# Antibody variants against a Clostridium DUF1659 protein

The target is a DUF1659 domain-containing protein from Clostridium.

Target sequence: MTESILTRISLEVEYKAGLDKEGKDVFKKQSFIGIKEDASDEALCIIGNSIGDVLDTQIYRVSKGLKYELINL

Starting antibody Fv, numbered sequentially along each chain: VH: EVQLVQSGAEVKKPGSSVKVSCKASGGNFSDYSISWVRQAPGQGLEWMGSIIPYFDATNYAQKFQGRVTITADESTSTAYMELSSLRSEDTAVYYCARNNAYSGNLEIWGQGTLVTVSS VL: NFMLTQPHSVSESPGKTVTISCTRSSGNIGNYPVYWYQQRPGSAPTTVIYRNDKRASGVPDRFSGSIDSSSNSASLTISGLKTEDEADYYCQSNDYTLQHKVFGGGTKLTVL

In silico complex, binder last:
């Protein structure tokens, strides 16, 4: 019998990190772990967008990552 | 309704430190950035730094790097700004302000704290 | 680093229109959002315009913001000027060279 166990919640932000040689937008991602299990999606969206104030850029996208371990009993 | 209430005015001697508090009422304190902005008498606004309490993530203006420390206490919904090695030119009103996460402006401001540095 | 330069003061009569400029010294002003704050004497600033041209909640539609890439500047325009508009106005923008938020020097608006 296989069960899935949630082992990690992460918050990922994608932001503009400048322009390439051809003038096109370059985007980077940064992941944050240590998310409380009871954090709502609304709260995570607020936190993710607020990170722009410390990354010196505008946040393009906020994502929630979930990682599960599959185990056999 | 969200409000930011700051600690009272202070008079300090040169070379000392000051620590100003900013208590949030209402809302989710840890989720938003808190910025510190000062204004010398008759002068303009000057950003000093910001914190996101959820991750204890800070960013400081280069001018204040090494003299300013911004912290937050989630249990009391209070942010702090400490400025060390005070000089007479540090005399200013010090504001805390909370961002609007989506529009990006400093939306909610404390009432300001006058810090006077004199011998 | 960069600077945002504003005129020190502007004045105009009630009912007229004023424009307050905010010129960026380096880097393209269009690459970062511009914000405008109003400050009355003895009070904390309040937001008027966010993200170049959007009015904050409760701000009258006679306030507007714009960007001019050719002069590397932002502008705050107040039409139908009222005596209650008399205040200091600050522009603010960002820089990714370690100075996160930069305010302009401020403009004192007098309504005569």
């Amino acid at each position: 019998m296989t069960e899935s166990i949630l082992t990690r919640i992460s918050l990922e932000v994608e932001y503009k990190a400048g322009l390439d040689k051809e003038g096109k937008d370059v985007f980077k991602k940064q992941s944050f772990i240590g998310i409380k299990e009871d954090a709502s999606d609304e709260a995570l969206c607020i936190i993710g967008n607020s990170i722009g104030d410390v990354l010196d850029t505008q946040i393009y996208r906020v994502s929630k990552g979930l990682k599960y371990e599959l185990i056999n009993l | 309704e969200v409000q930011l209430v700051q600690s009272g005015a202070e008079v300090k001697k040169p070379g000392s430190s000051v620590k100003v508090s900013c208590k949030a009422s209402g809302g989710n304190f840890s989720d938003y950035s808190i910025s510190w902005v000062r204004q010398a008498p008759g002068q303009g606004l000057e950003w000093m730094g910001s914190i996101i309490p959820y991750f204890d993530a800070t960013n400081y203006a280069q001018k204040f790097q090494g003299r300013v420390t911004i912290t937050a206490d989630e249990s009391t919904s209070t942010a702090y700004m400490e400025l060390s090695s005070l000089r007479s030119e540090d005399t200013a009103v010090y504001y805390c302000a909370r961002n609007n996460a989506y529009s990006g402006n400093l939306e909610i401001w404390g009432q300001g704290t006058l810090v006077t540095v004199s011998s | 680093n960069f600077m945002l330069t504003q005129p020190h003061s502007v004045s105009e009569s009630p009912g007229k229109t004023v424009t307050i400029s905010c010129t960026r010294s380096s880097g393209n002003i269009g690459n970062y959002p511009v914000y405008w704050y109003q400050q009355r004497p003895g009070s904390a600033p309040t937001t008027v315009i966010y993200r170049n041209d959007k009015r904050a909640s409760g701000v009258p539609d006679r306030f507007s913001g714009s960007i001019d890439s050719s002069s590397n500047s932002a502008s705050l325009t107040i039409s139908g000027l009222k005596t209650e508009d008399e205040a200091d106005y600050y522009c603010q923008s960002n820089d990714y060279t370690l100075q996160h938020k930069v305010f302009g020097g401020g403009t004192k608006l007098t309504v005569l």

All structures and outcomes here are computed, so a prediction rather than an assay settles each comparison.

## The CDR-L3 edge

Problem: The first candidate combines VL D95L and T97A. Asp95 grazes target Asp56, while Thr97 has no consistent contact. Where does its predicted binding stand relative to the starting design?

Solution: Behind the start, which remains the current lead. The complex cannot be modelled with confidence, so no contacts explain the loss, and neither mutation can be blamed individually.

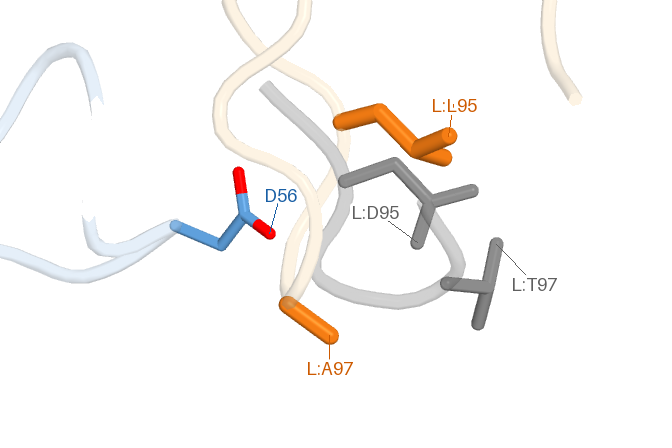
VL D95L and T97A are shown near target Asp56, with old side chains in gray, new ones in orange and target residues in blue. In every panel, a dashed line is a polar contact in that particular model; a bond that most other predictions lack is treated as absent in the text.

Problem: VL D95T alone replaces the aspartate that grazes target Asp56. Is it true that this would impair recognition?

Solution: True, recognition is predicted to suffer, and Asp95 stays. Again there is no reliable structure. Both candidates lacking this aspartate fall behind, so it may help shape CDR-L3 despite its minimal contact.

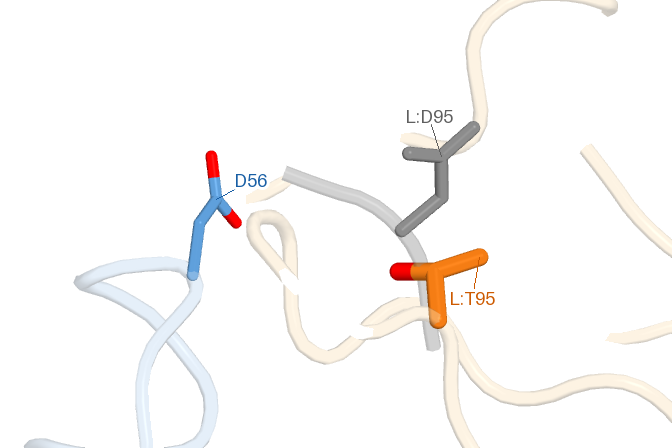
VL D95T is shown with target Asp56.

## CDR-H1 and the target helix

Problem: VH Asp31 lies against target Ile46 and Ile47 and makes a backbone hydrogen bond to target Ser50. Evaluate VH D31N: better binder, worse binder or equivalent?

Solution: About equivalent in the prediction, so the mutation is not kept. Asn31 retains the hydrogen bond and the Ile47 contact but leaves Ile46. A backbone bond needs no particular side chain, which may explain why the charge matters little.

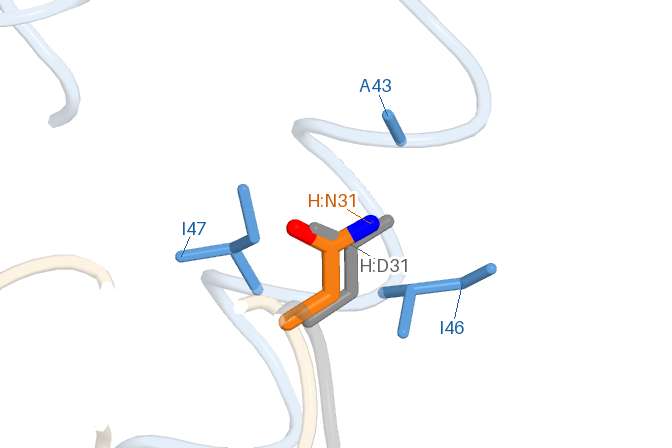
VH D31N is shown with target Ala43, Ile46 and Ile47.

Problem: VH Ser33 rests against target Asp53 and hydrogen-bonds to it. Does VH S33A do anything to binding?

Solution: Yes, it strengthens predicted binding, and this candidate becomes the current lead. Ala33 only brushes target Ser50, Asp53 and Val54. Target Asp53 also trades its hydrogen bond with VH Asn99 for packing, and its salt bridge with VL Lys101 for a bond through its own backbone, while VL Tyr96 reaches target Thr57. Burying polar groups means stripping away their water, and the serine's bond may not repay that cost.

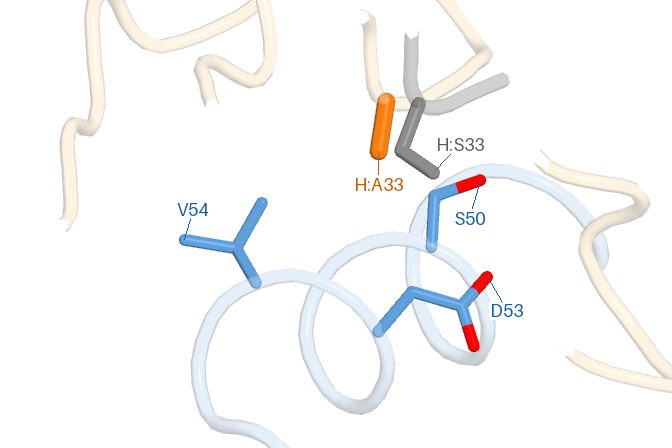
VH S33A is shown with target Ser50, Asp53 and Val54.

## CDR-H2 and neighbouring loops

Problem: VH S50T adds a methyl group to a CDR-H2 serine that just reaches target Val54. Where does this candidate stand relative to the current lead?

Solution: Behind it in predicted binding, so the serine stays. VH Thr50 skims target Asp53 and Val54, and contacts appear elsewhere, including the hydrogen bond from VH Asn99 to target Asp53. These gains do not explain the decline.

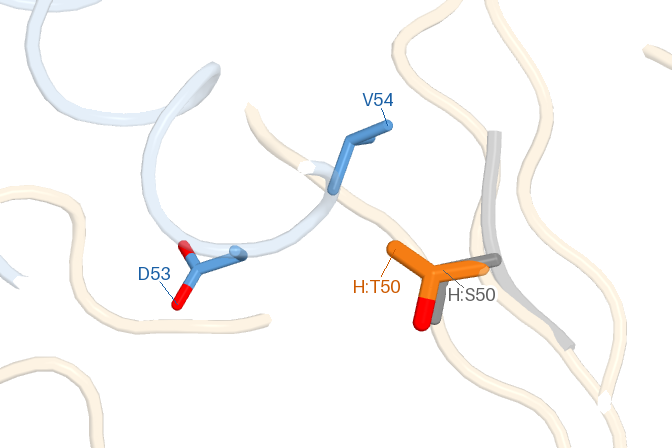
VH S50T is shown with target Asp53 and Val54.

Problem: VH Tyr54, in CDR-H2, contacts target Lys36 and Ile47 and hydrogen-bonds to the Lys36 backbone. VH Y54W would impair recognition: true or false?

Solution: True according to the prediction, and Tyr54 is retained. The new binding geometry is uncertain. Tryptophan is larger and lacks tyrosine's hydroxyl, so it probably cannot bond to this target loop in the same way.

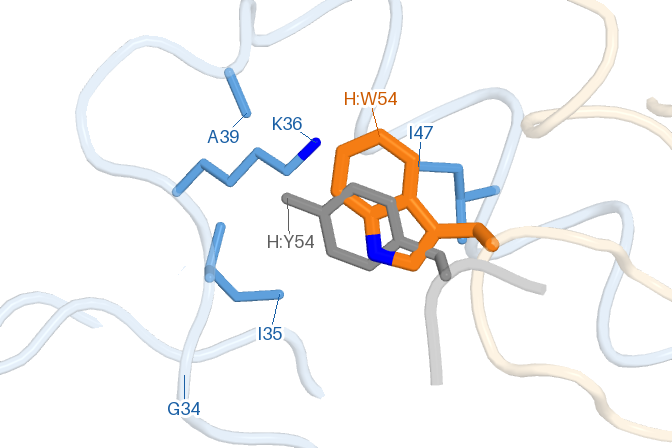
VH Y54W is shown with target Ile35, Lys36 and Ile47.

Problem: VH Ile52, in CDR-H2, sits against Ser50, Ile51 and Val54 of the target helix. Does VH I52W make a better, worse or equivalent binder?

Solution: A far worse binder, as computed, and the mutation is dropped. No dependable complex emerges, but a plausible reason is that tryptophan's double ring is too bulky for the space against the helix.

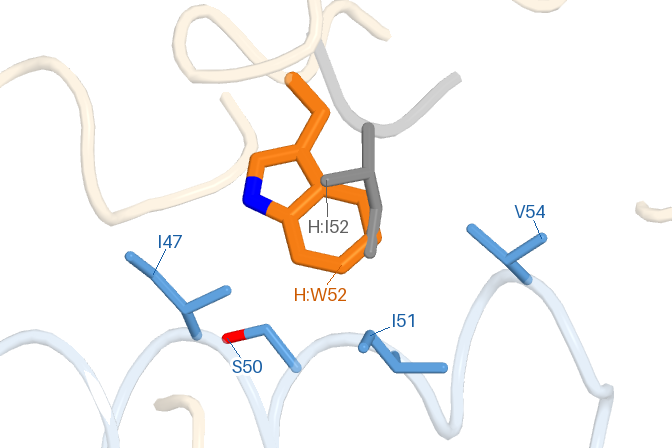
VH I52W is shown with target Ile47, Ser50, Ile51 and Val54.

Problem: VL Gln99, in CDR-L3, leans on target Leu55 at the end of the helix. Does VL Q99F affect binding at all?

Solution: Yes, it greatly weakens predicted binding, so Gln99 stays. The antibody cannot be placed confidently, leaving the cause open. Although leucine seems a natural partner for phenylalanine, this site may need glutamine's flexibility or polar tip.

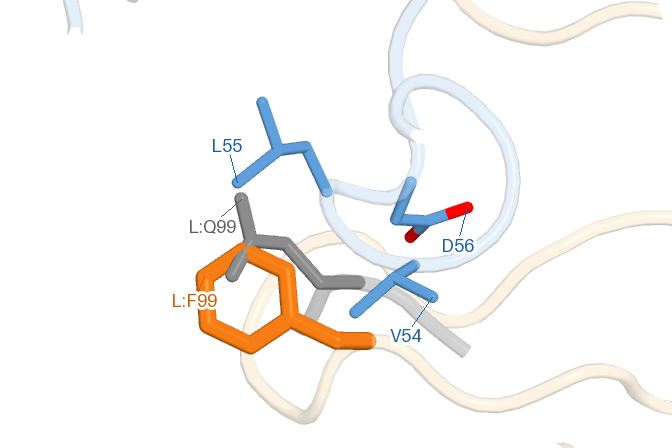
VL Q99F is shown with target Val54, Leu55 and Asp56.

Problem: VH I52L swaps the isoleucine touching target Ser50, Ile51 and Val54 for its isomer. How does this candidate compare with the current lead?

Solution: It is far ahead in predicted binding and takes over as the current lead. Leu52 touches the same residues, and VL Tyr96 gains contact with target Gln58. The contacts alone hardly explain so large an effect. Leucine branches farther from the backbone, which may let it fit the helix more comfortably without adding bulk.

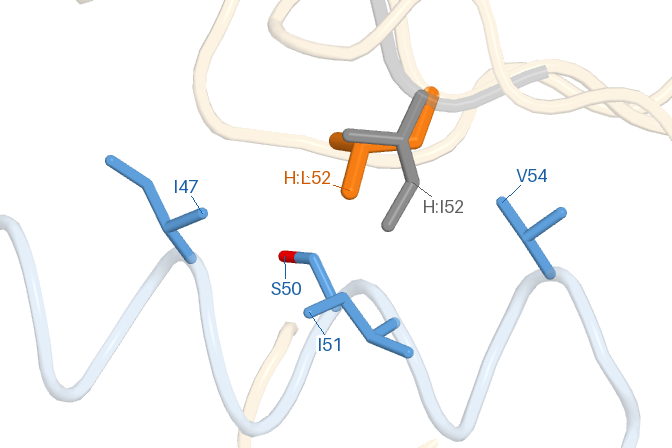
VH I52L is shown with target Ile47, Ser50, Ile51 and Val54.

Problem: VH A33V enlarges the CDR-H1 alanine that brushes target Ser50, Asp53 and Val54. Is it true that recognition would suffer?

Solution: True, modelled recognition is impaired, and Ala33 stays. Valine presses more fully on all three residues, but VL Lys101 loses its packing against target Asp56. Since alanine beats both serine and valine, the position seems to suit a side chain that is nonpolar and very small.

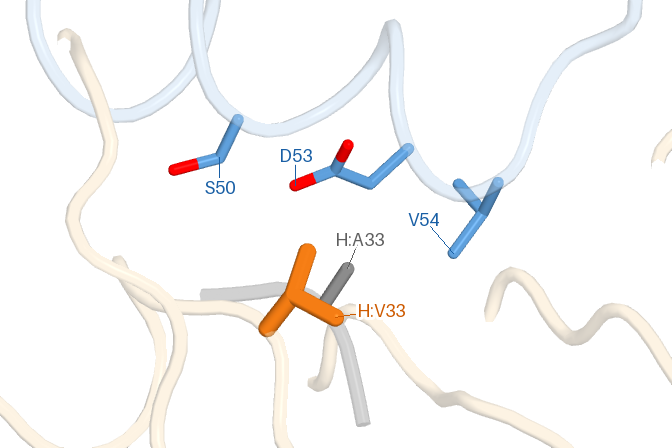
VH A33V is shown with target Ser50, Asp53 and Val54.

Problem: VH Tyr54 now contacts target Ile35, Lys36 and Ile47, still bonding to the Lys36 backbone. Evaluate VH Y54M: better, worse or equivalent?

Solution: A worse predicted binder, so the current lead stands. Met54 keeps only the Ile47 contact. VH Phe55 also loses target Leu11, and the salt bridge from VH framework residue Glu74 to target Lys36 disappears. With tryptophan also behind, tyrosine's ring and hydroxyl together appear to hold this target loop.

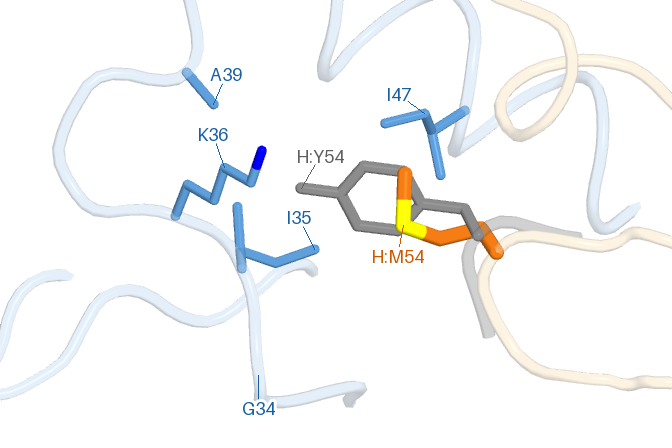
VH Y54M is shown with target Ile35, Lys36 and Ile47.

## The end of CDR-H2, and CDR-H3

Problem: This candidate pairs VH A57L in CDR-H2 with VH N99I in CDR-H3. Ala57 grazes target Val54, and Asn99 rests on target Asp53. Does the pair do anything to binding?

Solution: Yes, it strengthens predicted binding, and both mutations enter the current lead. Leu57 reaches a hydrophobic patch of target Phe32, Ile51, Val54 and Leu55. Ile99 stays against target Asp53, and VL Gln99 gains target Thr57. Covering the patch is a plausible benefit, but neither mutation is tested alone, so the credit cannot be divided.

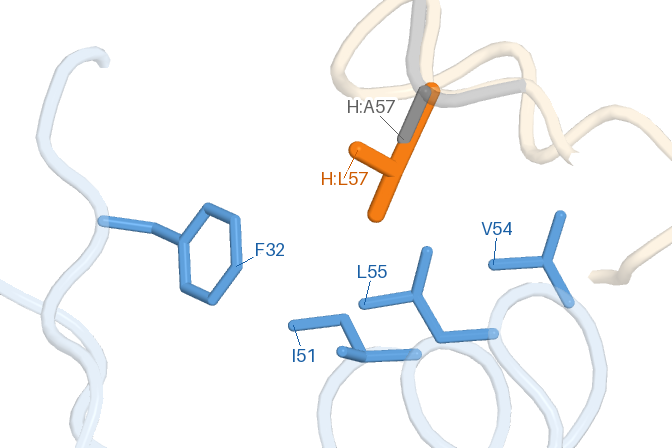
VH A57L is shown with target Phe32, Ile51, Val54 and Leu55.

Problem: VH L57D replaces the leucine contacting target Phe32, Ile51, Val54 and Leu55. Where does this candidate stand against the current lead?

Solution: Far behind in computed binding, so Leu57 is kept. Asp57 only skims Phe32 and Val54, and VH Ala33, Ser50 and Leu52 all lose their packing against target Val54. New contacts, including a hydrogen bond from VH Ser50 to target Asp53, do not compensate. A charge is probably costly against this nonpolar surface.

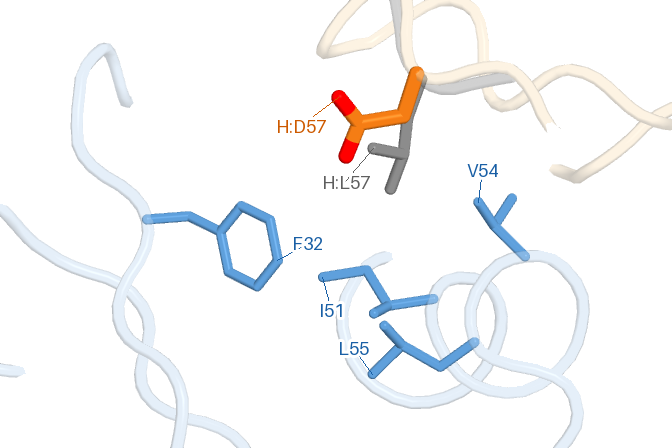
VH L57D is shown with target Phe32, Ile51, Val54 and Leu55.

Problem: VH Thr58, in CDR-H2, makes only glancing contact with target Val54 and Leu55. VH T58Y would impair recognition: true or false?

Solution: False; predicted recognition holds about steady, and the current lead keeps Thr58. Tyrosine touches the same residues just as lightly, suggesting that this side chain points mostly away from the target.

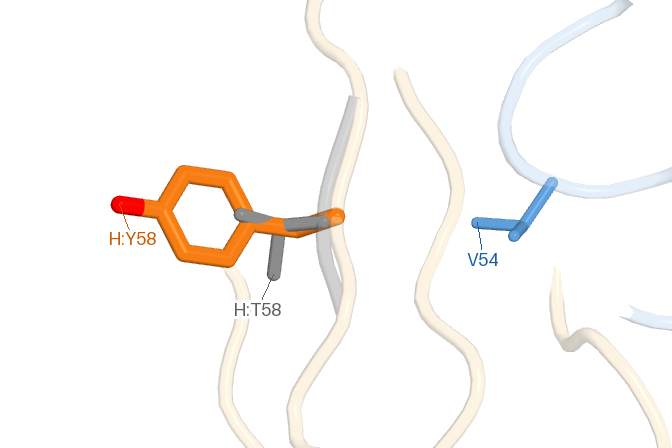
VH T58Y is shown with target Val54.

Problem: VH Leu52 contacts target Ser50, Ile51 and Val54, while VH Ala101, in CDR-H3, lies on target Ile46. Do VH L52I and A101G together give a better, worse or equivalent binder?

Solution: A far worse predicted binder, with no trustworthy structure, and neither mutation is kept. The earlier comparison of isoleucine and leucine makes L52I a likely contributor. Glycine removes a methyl group and may loosen CDR-H3, but its share is unknown.

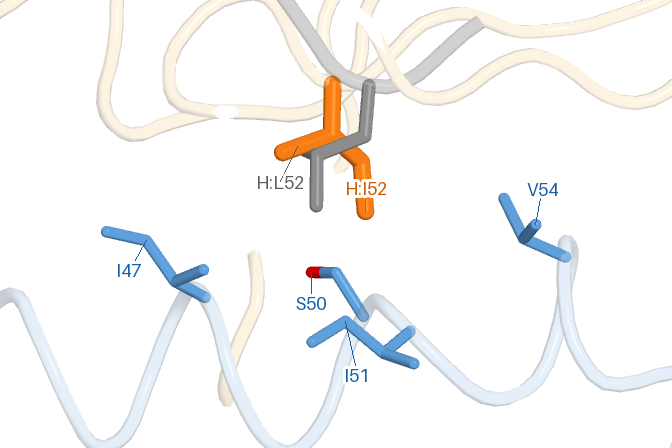
VH L52I is shown with target Ile47, Ser50, Ile51 and Val54.

## The whole interface

The best design of the series carries VH S33A, I52L, A57L and N99I, with VL unchanged. Its predicted binding is far better than the start's, and its interface is modelled with confidence.

Final sequence: VH: EVQLVQSGAEVKKPGSSVKVSCKASGGNFSDYAISWVRQAPGQGLEWMGSILPYFDLTNYAQKFQGRVTITADESTSTAYMELSSLRSEDTAVYYCARINAYSGNLEIWGQGTLVTVSS VL: NFMLTQPHSVSESPGKTVTISCTRSSGNIGNYPVYWYQQRPGSAPTTVIYRNDKRASGVPDRFSGSIDSSSNSASLTISGLKTEDEADYYCQSNDYTLQHKVFGGGTKLTVL

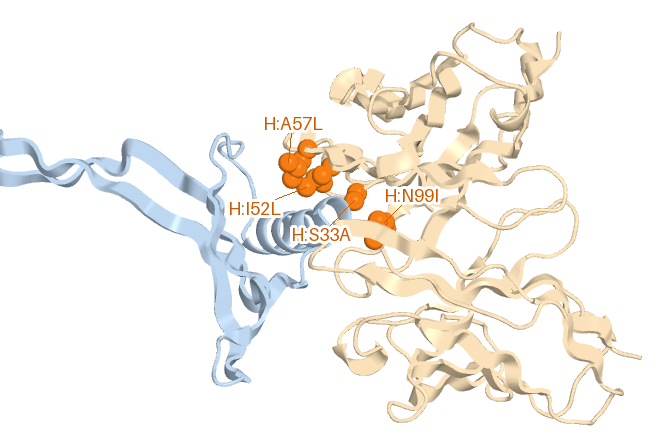
The final complex is shown with the target in pale blue, the antibody in pale orange and side chains that differ from the start as orange spheres.

The predictions favor a hydrophobic CDR-H2 fitted to the target helix and neighbouring strands. VH Leu52 and Leu57 cover target Ile51 and Val54, while VH Phe55 spans target Leu11, Phe32, Ile35, Ile47 and Ile51. Of the residues tried, tyrosine does best at VH 54, bonding to the backbone of target Lys36, and alanine does best at VH 33. In CDR-H3, VH Ile99 meets target Asp53, and VH Ala101 and Tyr102 rest on target Ile46.

Polar contacts border this core. VH Glu74 pairs with target Lys36, and VH Asn59, VL Asn94 and VL Lys101 engage target Asp56. Nearby, the predictions favor keeping VL Asp95 and Gln99.

They disfavor tryptophan or isoleucine at VH 52, a negative charge at VH 57, valine at VH 33, threonine at VH 50 and phenylalanine at VL 99. On this target, a side chain's fit appears to matter more than how many contacts it adds.